Biochemist: What is the target, and where does the binder sit?

Structural biologist: It is a YpoC-like domain-containing protein from Pontibacillus yanchengensis, possibly just one domain of it. The binder, a nanobody, is modelled against a patch of helices and an adjoining loop. Both the structures and the effects on binding are computed, not measured.

Biochemist: Here are the sequences, each numbered sequentially, without antibody numbering.

Target: MYSIDSIDTWKKERDYIASLYKSRQNQKASSCMEKHIIGFIQSLYQLNEREYRDDASIHKDIEGFQYKPMNTVDRLTFIDHSKQHYHAYIQLDELYESLEKQFAKAKVLKKKDQS

Starting nanobody: QVQLVESGGGPVEAGGSLRLSCAASGRTSDIFRMAWFRQAPGKEREFLSVLNWKTGSASIADSVKGRFTMSRDPAKITVYLQMNGLKPEDTAVYYCAASSSILGYDLTSEDEYTDWGQGTQVTVSS

Here is the predicted structure of the unmutated complex.
Amino acid sequence: MYSIDSIDTWKKERDYIASLYKSRQNQKASSCMEKHIIGFIQSLYQLNEREYRDDASIHKDIEGFQYKPMNTVDRLTFIDHSKQHYHAYIQLDELYESLEKQFAKAKVLKKKDQS
Amino acid sequence: QVQLVESGGGPVEAGGSLRLSCAASGRTSDIFRMAWFRQAPGKEREFLSVLNWKTGSASIADSVKGRFTMSRDPAKITVYLQMNGLKPEDTAVYYCAASSSILGYDLTSEDEYTDWGQGTQVTVSS
């Protein structure tokens, strides 16, 4: 599960997830959201060249990451606790957009360090 | 809300083995992690192991590594603690715990877990 795969998978599936909320299949939407929350976290670890482990203290690890969207922990905490609500979907979509920008930023900065 | 029931405790001779079980019921789809703790008389609860319920991967505290293992049976919604090479100092009440949070700050802290069983007594005689 690599960074680009998770962002691409979200983009392919997000409209379906939105339709689940709109048709009041909130439990099913929540299960789908869980998958993509985990995918976001895994991509964030890879962006920061850290190994994602199933026993990781994720909150604590993210606090130390160099490349991350603004307020990542607070936003993920809200999304995780609000998966039954469409608003969590909106927030996760914004987080994935921000993550994509962080990958672009890291690529530029890593090129400067190599030159 | 998740309800947890431990079983499998009891007396055992030093060097022996026991397998503890913890069956979950209620909102079990909310479970993300399950853990084992123990509390010896007059001591604070001690972290033993945590399992990611979604993957089945487990981590064991250094103090019992090599002797204890944690596993799950997803069909029975149950986790196990296999305890080998038991010593008198393993005598304690063993507790099962669960968390629904994907994020964790310190997975070894009892504060990470919102649902707890009543405990099962393990008594290791010399």

Each variant edits the working design, the best so far. Explain what Phe32→Arg + Ser101→Leu does to binding.

Structural biologist: Binder Phe32, in CDR1, rests on target Ile38, while Ser101, in CDR3, grazes target Asp80 and His81. The pair is predicted to impair binding greatly. Arg32 forms a salt bridge with target Glu34, and Leu101 settles on Asp80 and His81. But the nanobody shifts, and its Lys54 trades Glu34 for target Asp54, so the new contacts may come at the cost of the overall fit.

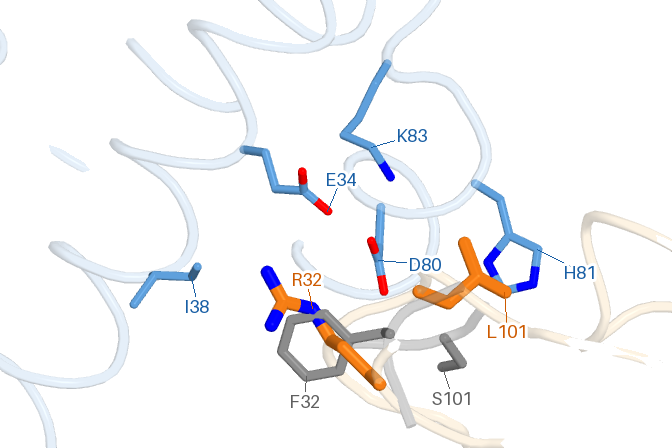
Phe32→Arg + Ser101→Leu near target Glu34, Ile38, Asp80 and His81, with old side chains gray, new ones orange and target residues blue. These views use one predicted model apiece and draw its polar contacts as dashes; the discussion ignores those that don't recur across predictions.

Biochemist: What is the expected outcome of Ser29→Arg + Lys54→Leu?

Structural biologist: Binder Ser29, in CDR1, brushes target Gln27, and Lys54, in CDR2, makes a salt bridge with target Glu34. Binding is likely much weaker. Arg29 lies against Gln27, but Leu54 only skims target Ile38, probably a poor exchange for a charge pair.

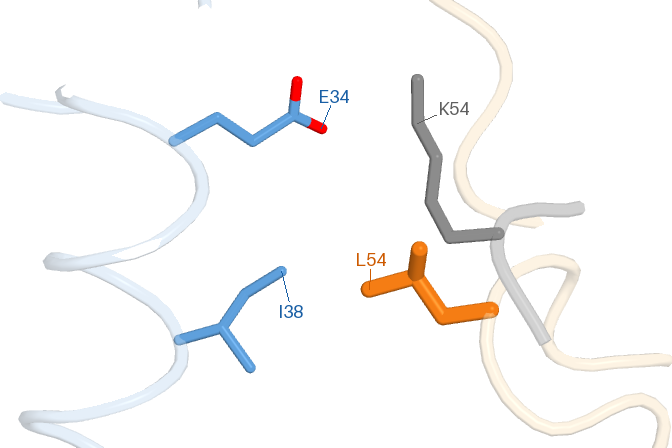
Lys54→Leu near target Glu34 and Ile38.

Biochemist: In which direction does Tyr105→Thr + Leu107→His push binding?

Structural biologist: Both are in CDR3. Tyr105 lies against target His59 and Lys60, its backbone bonded to target Ser57, and Leu107 covers target Asp55. The prediction goes sharply downward. Thr105 retains only His59, His107 hardly reaches Asp55, and binder Gly104 loses its backbone hydrogen bonds to target Ile58 and His59. The ring may help hold CDR3 against the target loop.

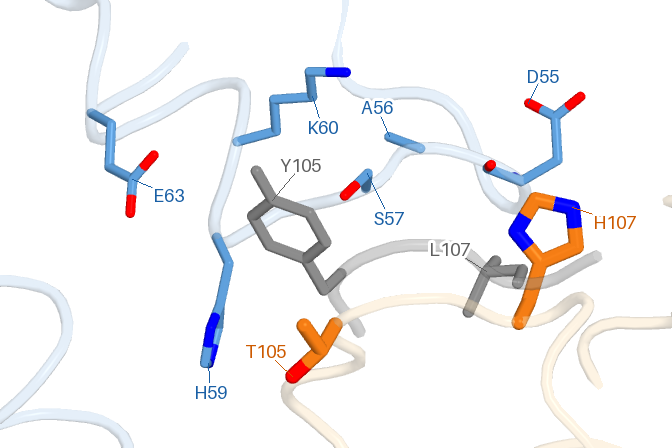
Tyr105→Thr + Leu107→His near target Asp55, Ser57, His59 and Lys60.

Biochemist: What does Phe32→Leu + Lys54→Leu do?

Structural biologist: These replace the binder's contacts with target Ile38 and Glu34, respectively. Predicted binding is severely impaired. No reliable placement of the nanobody emerges, so contacts cannot explain the result.

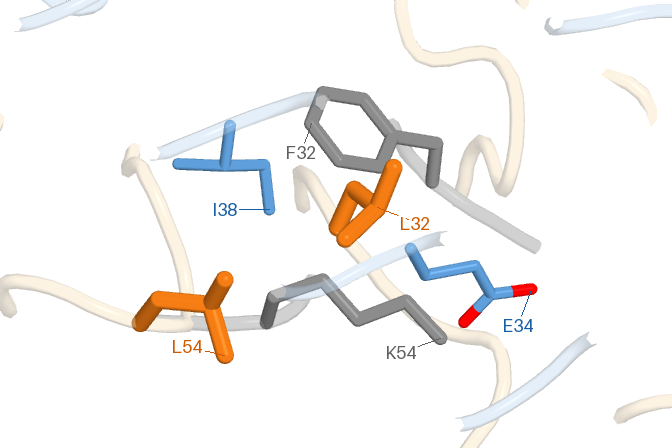
Phe32→Leu + Lys54→Leu with target Glu34 and Ile38.

Biochemist: What should we expect from Gly104→Ser + Thr108→Leu?

Structural biologist: In CDR3, Gly104 pairs backbone to backbone with target Ile58 and His59, while Thr108 has no consistent partner. Binding is likely comparable to the working design's, which stays. Ser104 preserves the pairing and adds hydrogen bonds to the backbone of target Ala56 and Ile58; Leu108 finds no partner either. The extra bonds may merely replace bonds to water.

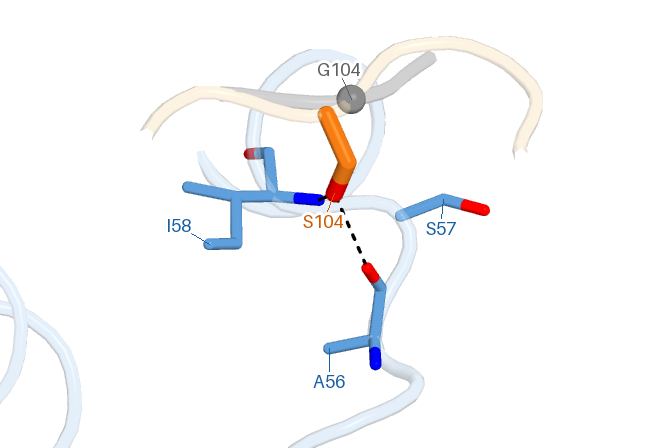
Gly104→Ser beside target Ala56, Ser57 and Ile58.

Biochemist: Which way does Thr55→Arg + Tyr105→Asp move binding?

Structural biologist: Binder Thr55, in CDR2, hydrogen-bonds to target Asp54, and Tyr105 leans on target His59 and Lys60. Downward, by prediction. Arg55 gains a salt bridge with Asp54 and touches target Tyr52, but Asp105 keeps only its backbone bond to target Ser57. Binder Gly104 again comes unpaired, suggesting that the ring supports its neighbor.

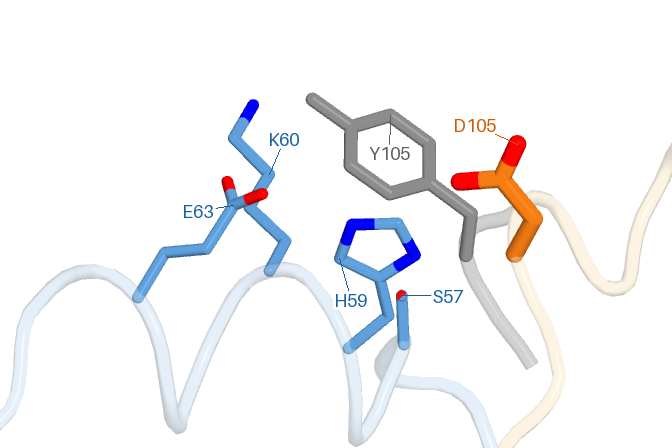
Tyr105→Asp near target Ser57, His59 and Lys60.

Biochemist: Explain the effect of Phe32→Gly + Thr55→Arg.

Structural biologist: Phe32 covers target Ile38, and Thr55 bonds to target Asp54. The edits are expected to impair binding. Arg55 again forms its salt bridge, but Gly32 makes no lasting contact, the nanobody shifts, and binder Ser59 loses its hydrogen bond to target Asp55. The charge pair apparently cannot offset those losses.

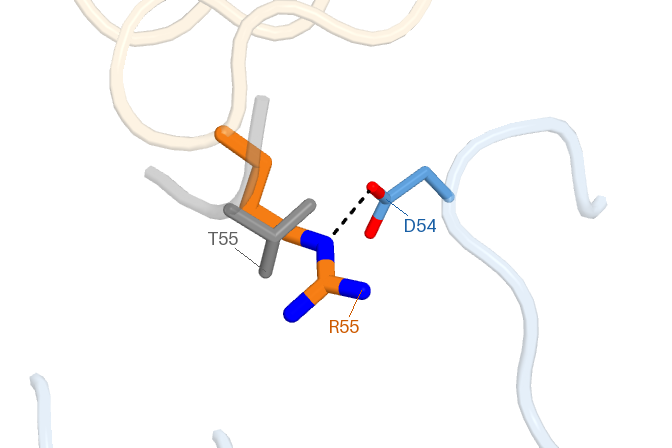
Thr55→Arg beside target Asp54.

Biochemist: What is the forecast for Ser59→Arg + Leu107→Gln?

Structural biologist: Both binder residues rest on target Asp55, with Ser59, in CDR2, also hydrogen-bonding to it. Binding is likely far weaker. Arg59 and Gln107 only brush the target loop, and binder Gly104 loses its bond to target His59. Even beside an aspartate, close fit seems to matter more than an opposite charge.

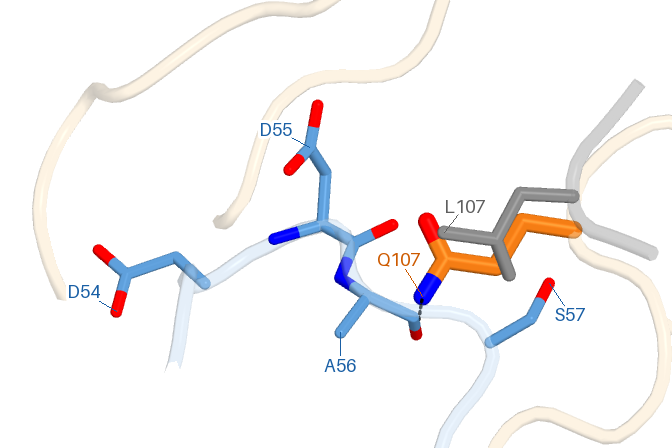
Leu107→Gln near target Asp54, Asp55, Ala56 and Ser57.

Biochemist: Where does Lys54→Ser + Tyr105→Ser take binding?

Structural biologist: Lys54 pairs with target Glu34, and Tyr105 lies on target His59 and Lys60. Steeply downward, in the model. Ser54 has no stable partner, Ser105 retains just the backbone bond to target Ser57, and binder Gly104 lets go of target Ile58. Both serines are probably too short to replace the lost contacts.

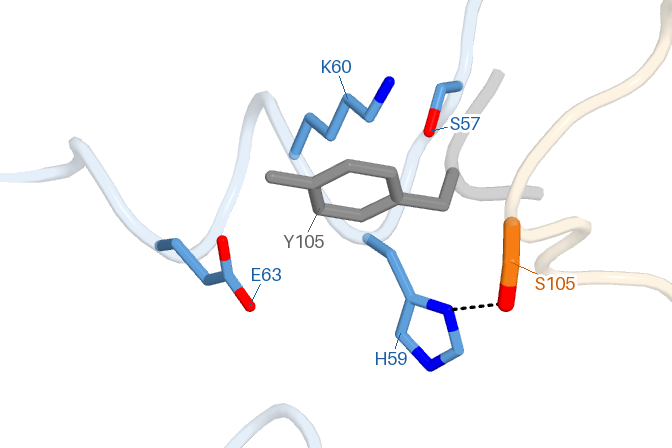
Tyr105→Ser near target Ser57, His59 and Lys60.

Biochemist: What does Asn52→Lys + Asp106→Lys do to binding?

Structural biologist: Binder Asn52, in CDR2, sits against target Asp54, and Asp106, in CDR3, grazes target Ser57. They are predicted to impair it greatly. The complex has no dependable arrangement, so the cause is unclear, though a long lysine might not fit where Asn52 sits.

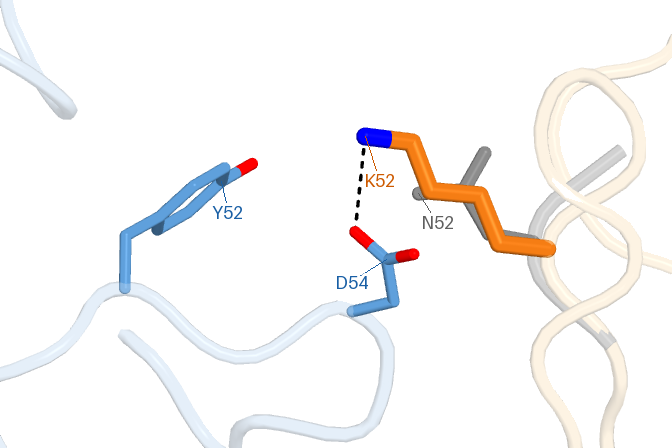
Asn52→Lys with target Tyr52 and Asp54.

Biochemist: What outcome is expected for Ser57→Asn + Leu107→Ile?

Structural biologist: The binder's Ser57, in CDR2, hydrogen-bonds to target Asp54, and Leu107 rests on target Asp55. Binding is likely improved, and this becomes the working design. Asn57 and Ile107 preserve those contacts, and Ile107 adds a backbone bond to the target's Ser57. Its branched side chain may steady the backbone, although either edit could be responsible.

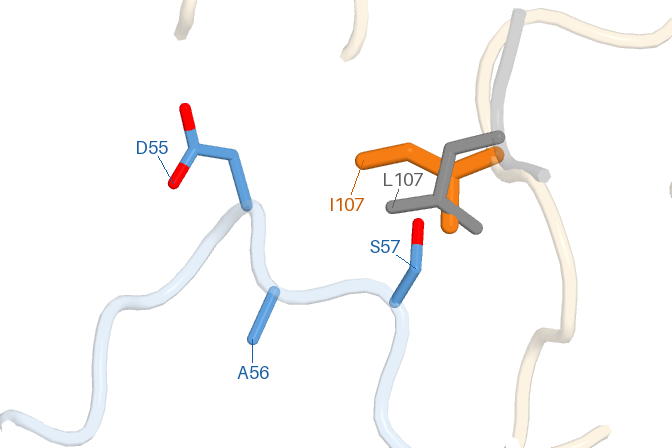
Leu107→Ile beside target Asp55, Ala56 and Ser57.

Biochemist: In which direction does Arg33→Lys + Gly104→Ser push it?

Structural biologist: Binder Arg33, in CDR1, lightly touches target Ala56 and Ile58; Gly104 pairs with the backbone of target Ile58 and His59. The predicted direction is downward. Ser104 maintains the pairing, but Lys33 loses steady contact and Ile107 loses its bond to target Ser57. Since Ser104 was tolerated earlier, Lys33 is suspect, but the surrounding design has changed too.

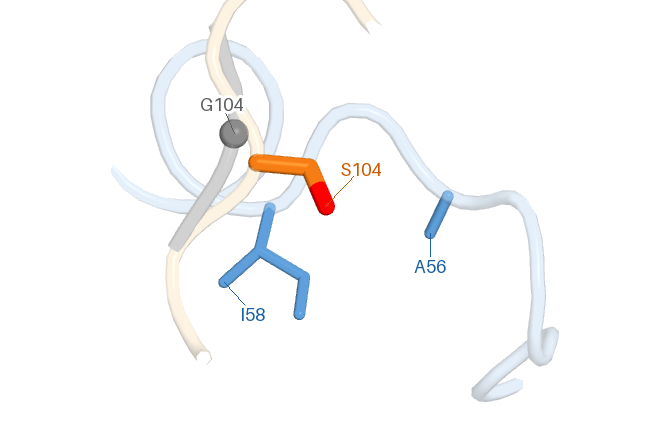
Gly104→Ser beside target Ala56 and Ile58.

Biochemist: Explain what Leu103→Ile + Asp106→Asn does.

Structural biologist: In CDR3, Leu103 now nestles against target Ile58, Val73 and Leu76, while Asp106 skims target Ser57. The pair is predicted to enhance binding, and both edits are carried forward. Ile103 contacts target Ile41, Ile58, Leu76, Thr77 and Asp80, bonding to Asp80 through its backbone. Asn106 hydrogen-bonds to target Ser57 and touches His59. Better hydrophobic fit and less negative charge near an acidic loop could both help. Binder Lys54 loses its salt bridge with Glu34, so that link appears dispensable here.

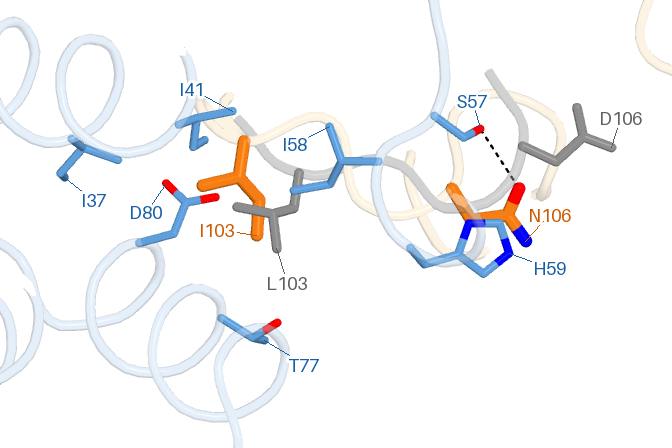
Leu103→Ile + Asp106→Asn among target Ile41, Ser57, Ile58, His59, Thr77 and Asp80.

Biochemist: What is the expectation for Ser101→Gly + Tyr105→Trp?

Structural biologist: By now Ser101 hydrogen-bonds to target Asp80, and Tyr105 lies on target His59 and Val73, pairing with the backbone of Ile58 and His59. Binding is likely improved, giving a new working design. Gly101 only grazes Asp80, and binder Asn106 loses its hydrogen bond. Trp105, however, keeps the pairing, spreads across target Ile58, His59, Ile62, Val73 and Leu76, and hydrogen-bonds to Thr77. The larger ring plausibly fills this hydrophobic surface better, though glycine's flexibility may contribute.

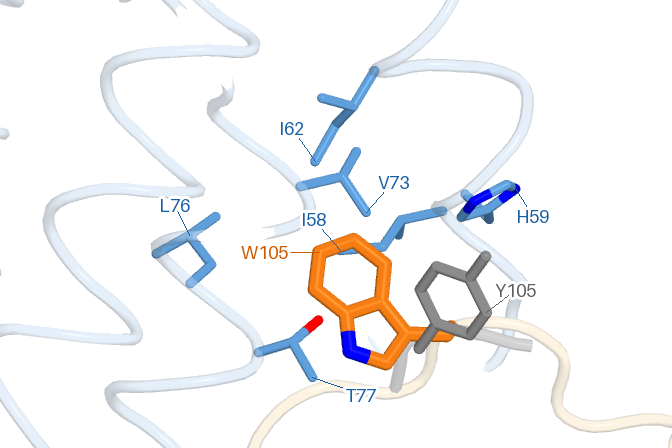
Tyr105→Trp among target Ile58, His59, Ile62, Val73, Leu76 and Thr77.

Biochemist: Which way does Gly101→Pro + Gly104→Glu send binding?

Structural biologist: Gly101 brushes target Asp80, and Gly104 bonds to the backbone of target Ile58. Far downward, according to the prediction. Pro101 makes only glancing contact, Glu104 pairs with Ile58 and His59, and binder Lys54 regains Glu34, while CDR2 loses some contacts with target Asp54 and Asp55. These mixed changes hardly explain so large a drop; proline's rigidity or added negative charge might.

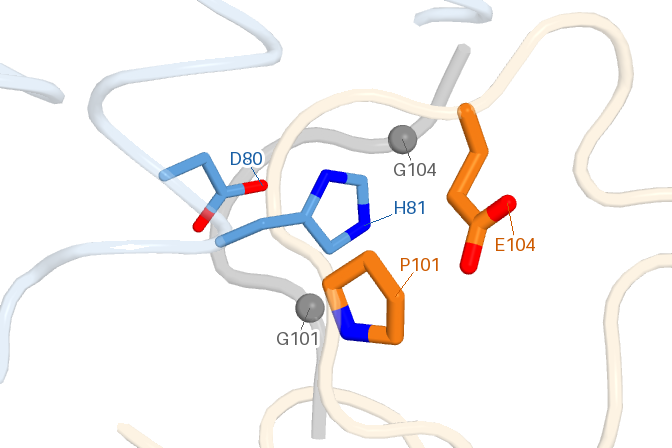
Gly101→Pro + Gly104→Glu, with target Asp80 and His81.

Biochemist: What does Ala58→Pro + Asn106→Asp do?

Structural biologist: Binder Ala58, in CDR2, just reaches target Asp55, and Asn106 now lightly touches target Ser57 and His59. Binding is predicted to be greatly impaired. Asp106 rests on His59, Pro58 has no persistent contact, and binder Thr55 and Asn57 no longer press against target Asp54. Proline may distort CDR2, and the restored charge may also be unfavorable.

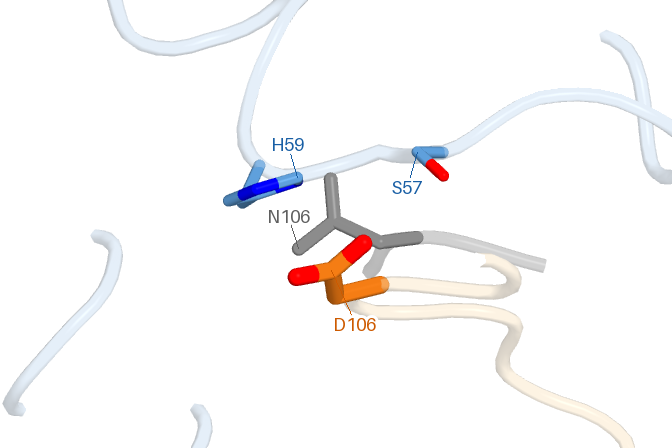
Asn106→Asp beside target Ser57 and His59.

Biochemist: Which design comes out best overall?

Structural biologist: The one carrying Ser57→Asn + Ser101→Gly + Leu103→Ile + Tyr105→Trp + Asp106→Asn + Leu107→Ile. It is predicted to bind far better than the start, with a confidently modelled interface.

Its sequence: QVQLVESGGGPVEAGGSLRLSCAASGRTSDIFRMAWFRQAPGKEREFLSVLNWKTGNASIADSVKGRFTMSRDPAKITVYLQMNGLKPEDTAVYYCAASSGIIGWNITSEDEYTDWGQGTQVTVSS

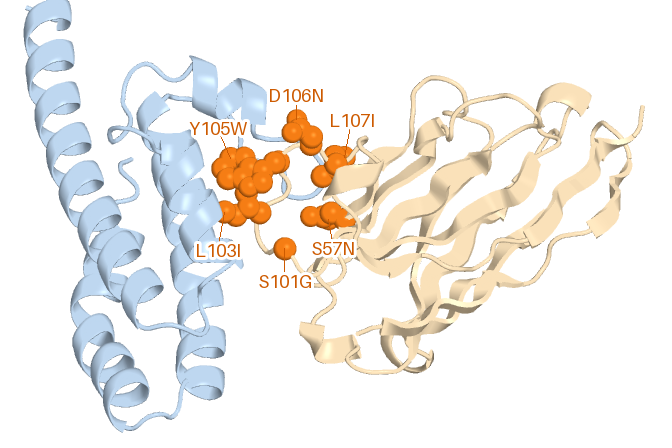
The whole final complex, with the target pale blue, the binder pale orange and side chains that differ from the start as orange spheres.

Biochemist: So what does this target want from a binder?

Structural biologist: The predictions favor a hydrophobic CDR3 anchored by backbone hydrogen bonds. Binder Ile102 and Ile103 cover the helical patch of target Ile37, Ile38, Ile41 and Leu76, and both bond to Asp80. A small residue at binder position 104 and a large aromatic at 105 pair with the target backbone at Ile58 and His59, the tryptophan reaching Ile62, Val73 and Thr77. Neutral Asn106 and branched Ile107 lie along the target loop.

In CDR2, they favor compact, uncharged polar residues: Asn52, Thr55, Asn57 and Ser59 hydrogen-bond to target Asp54 and Asp55. In CDR1, Phe32 rests on target Glu34, and every variant replacing it fares worse, as does every one replacing Lys54.

They disfavor small residues at binder position 105, proline at 58 or 101, and long positive side chains at 52, 55 or 59, despite the acidic loop opposite. Because the edits come in pairs, these are preferences inferred from combinations, and no single edit's effect is established.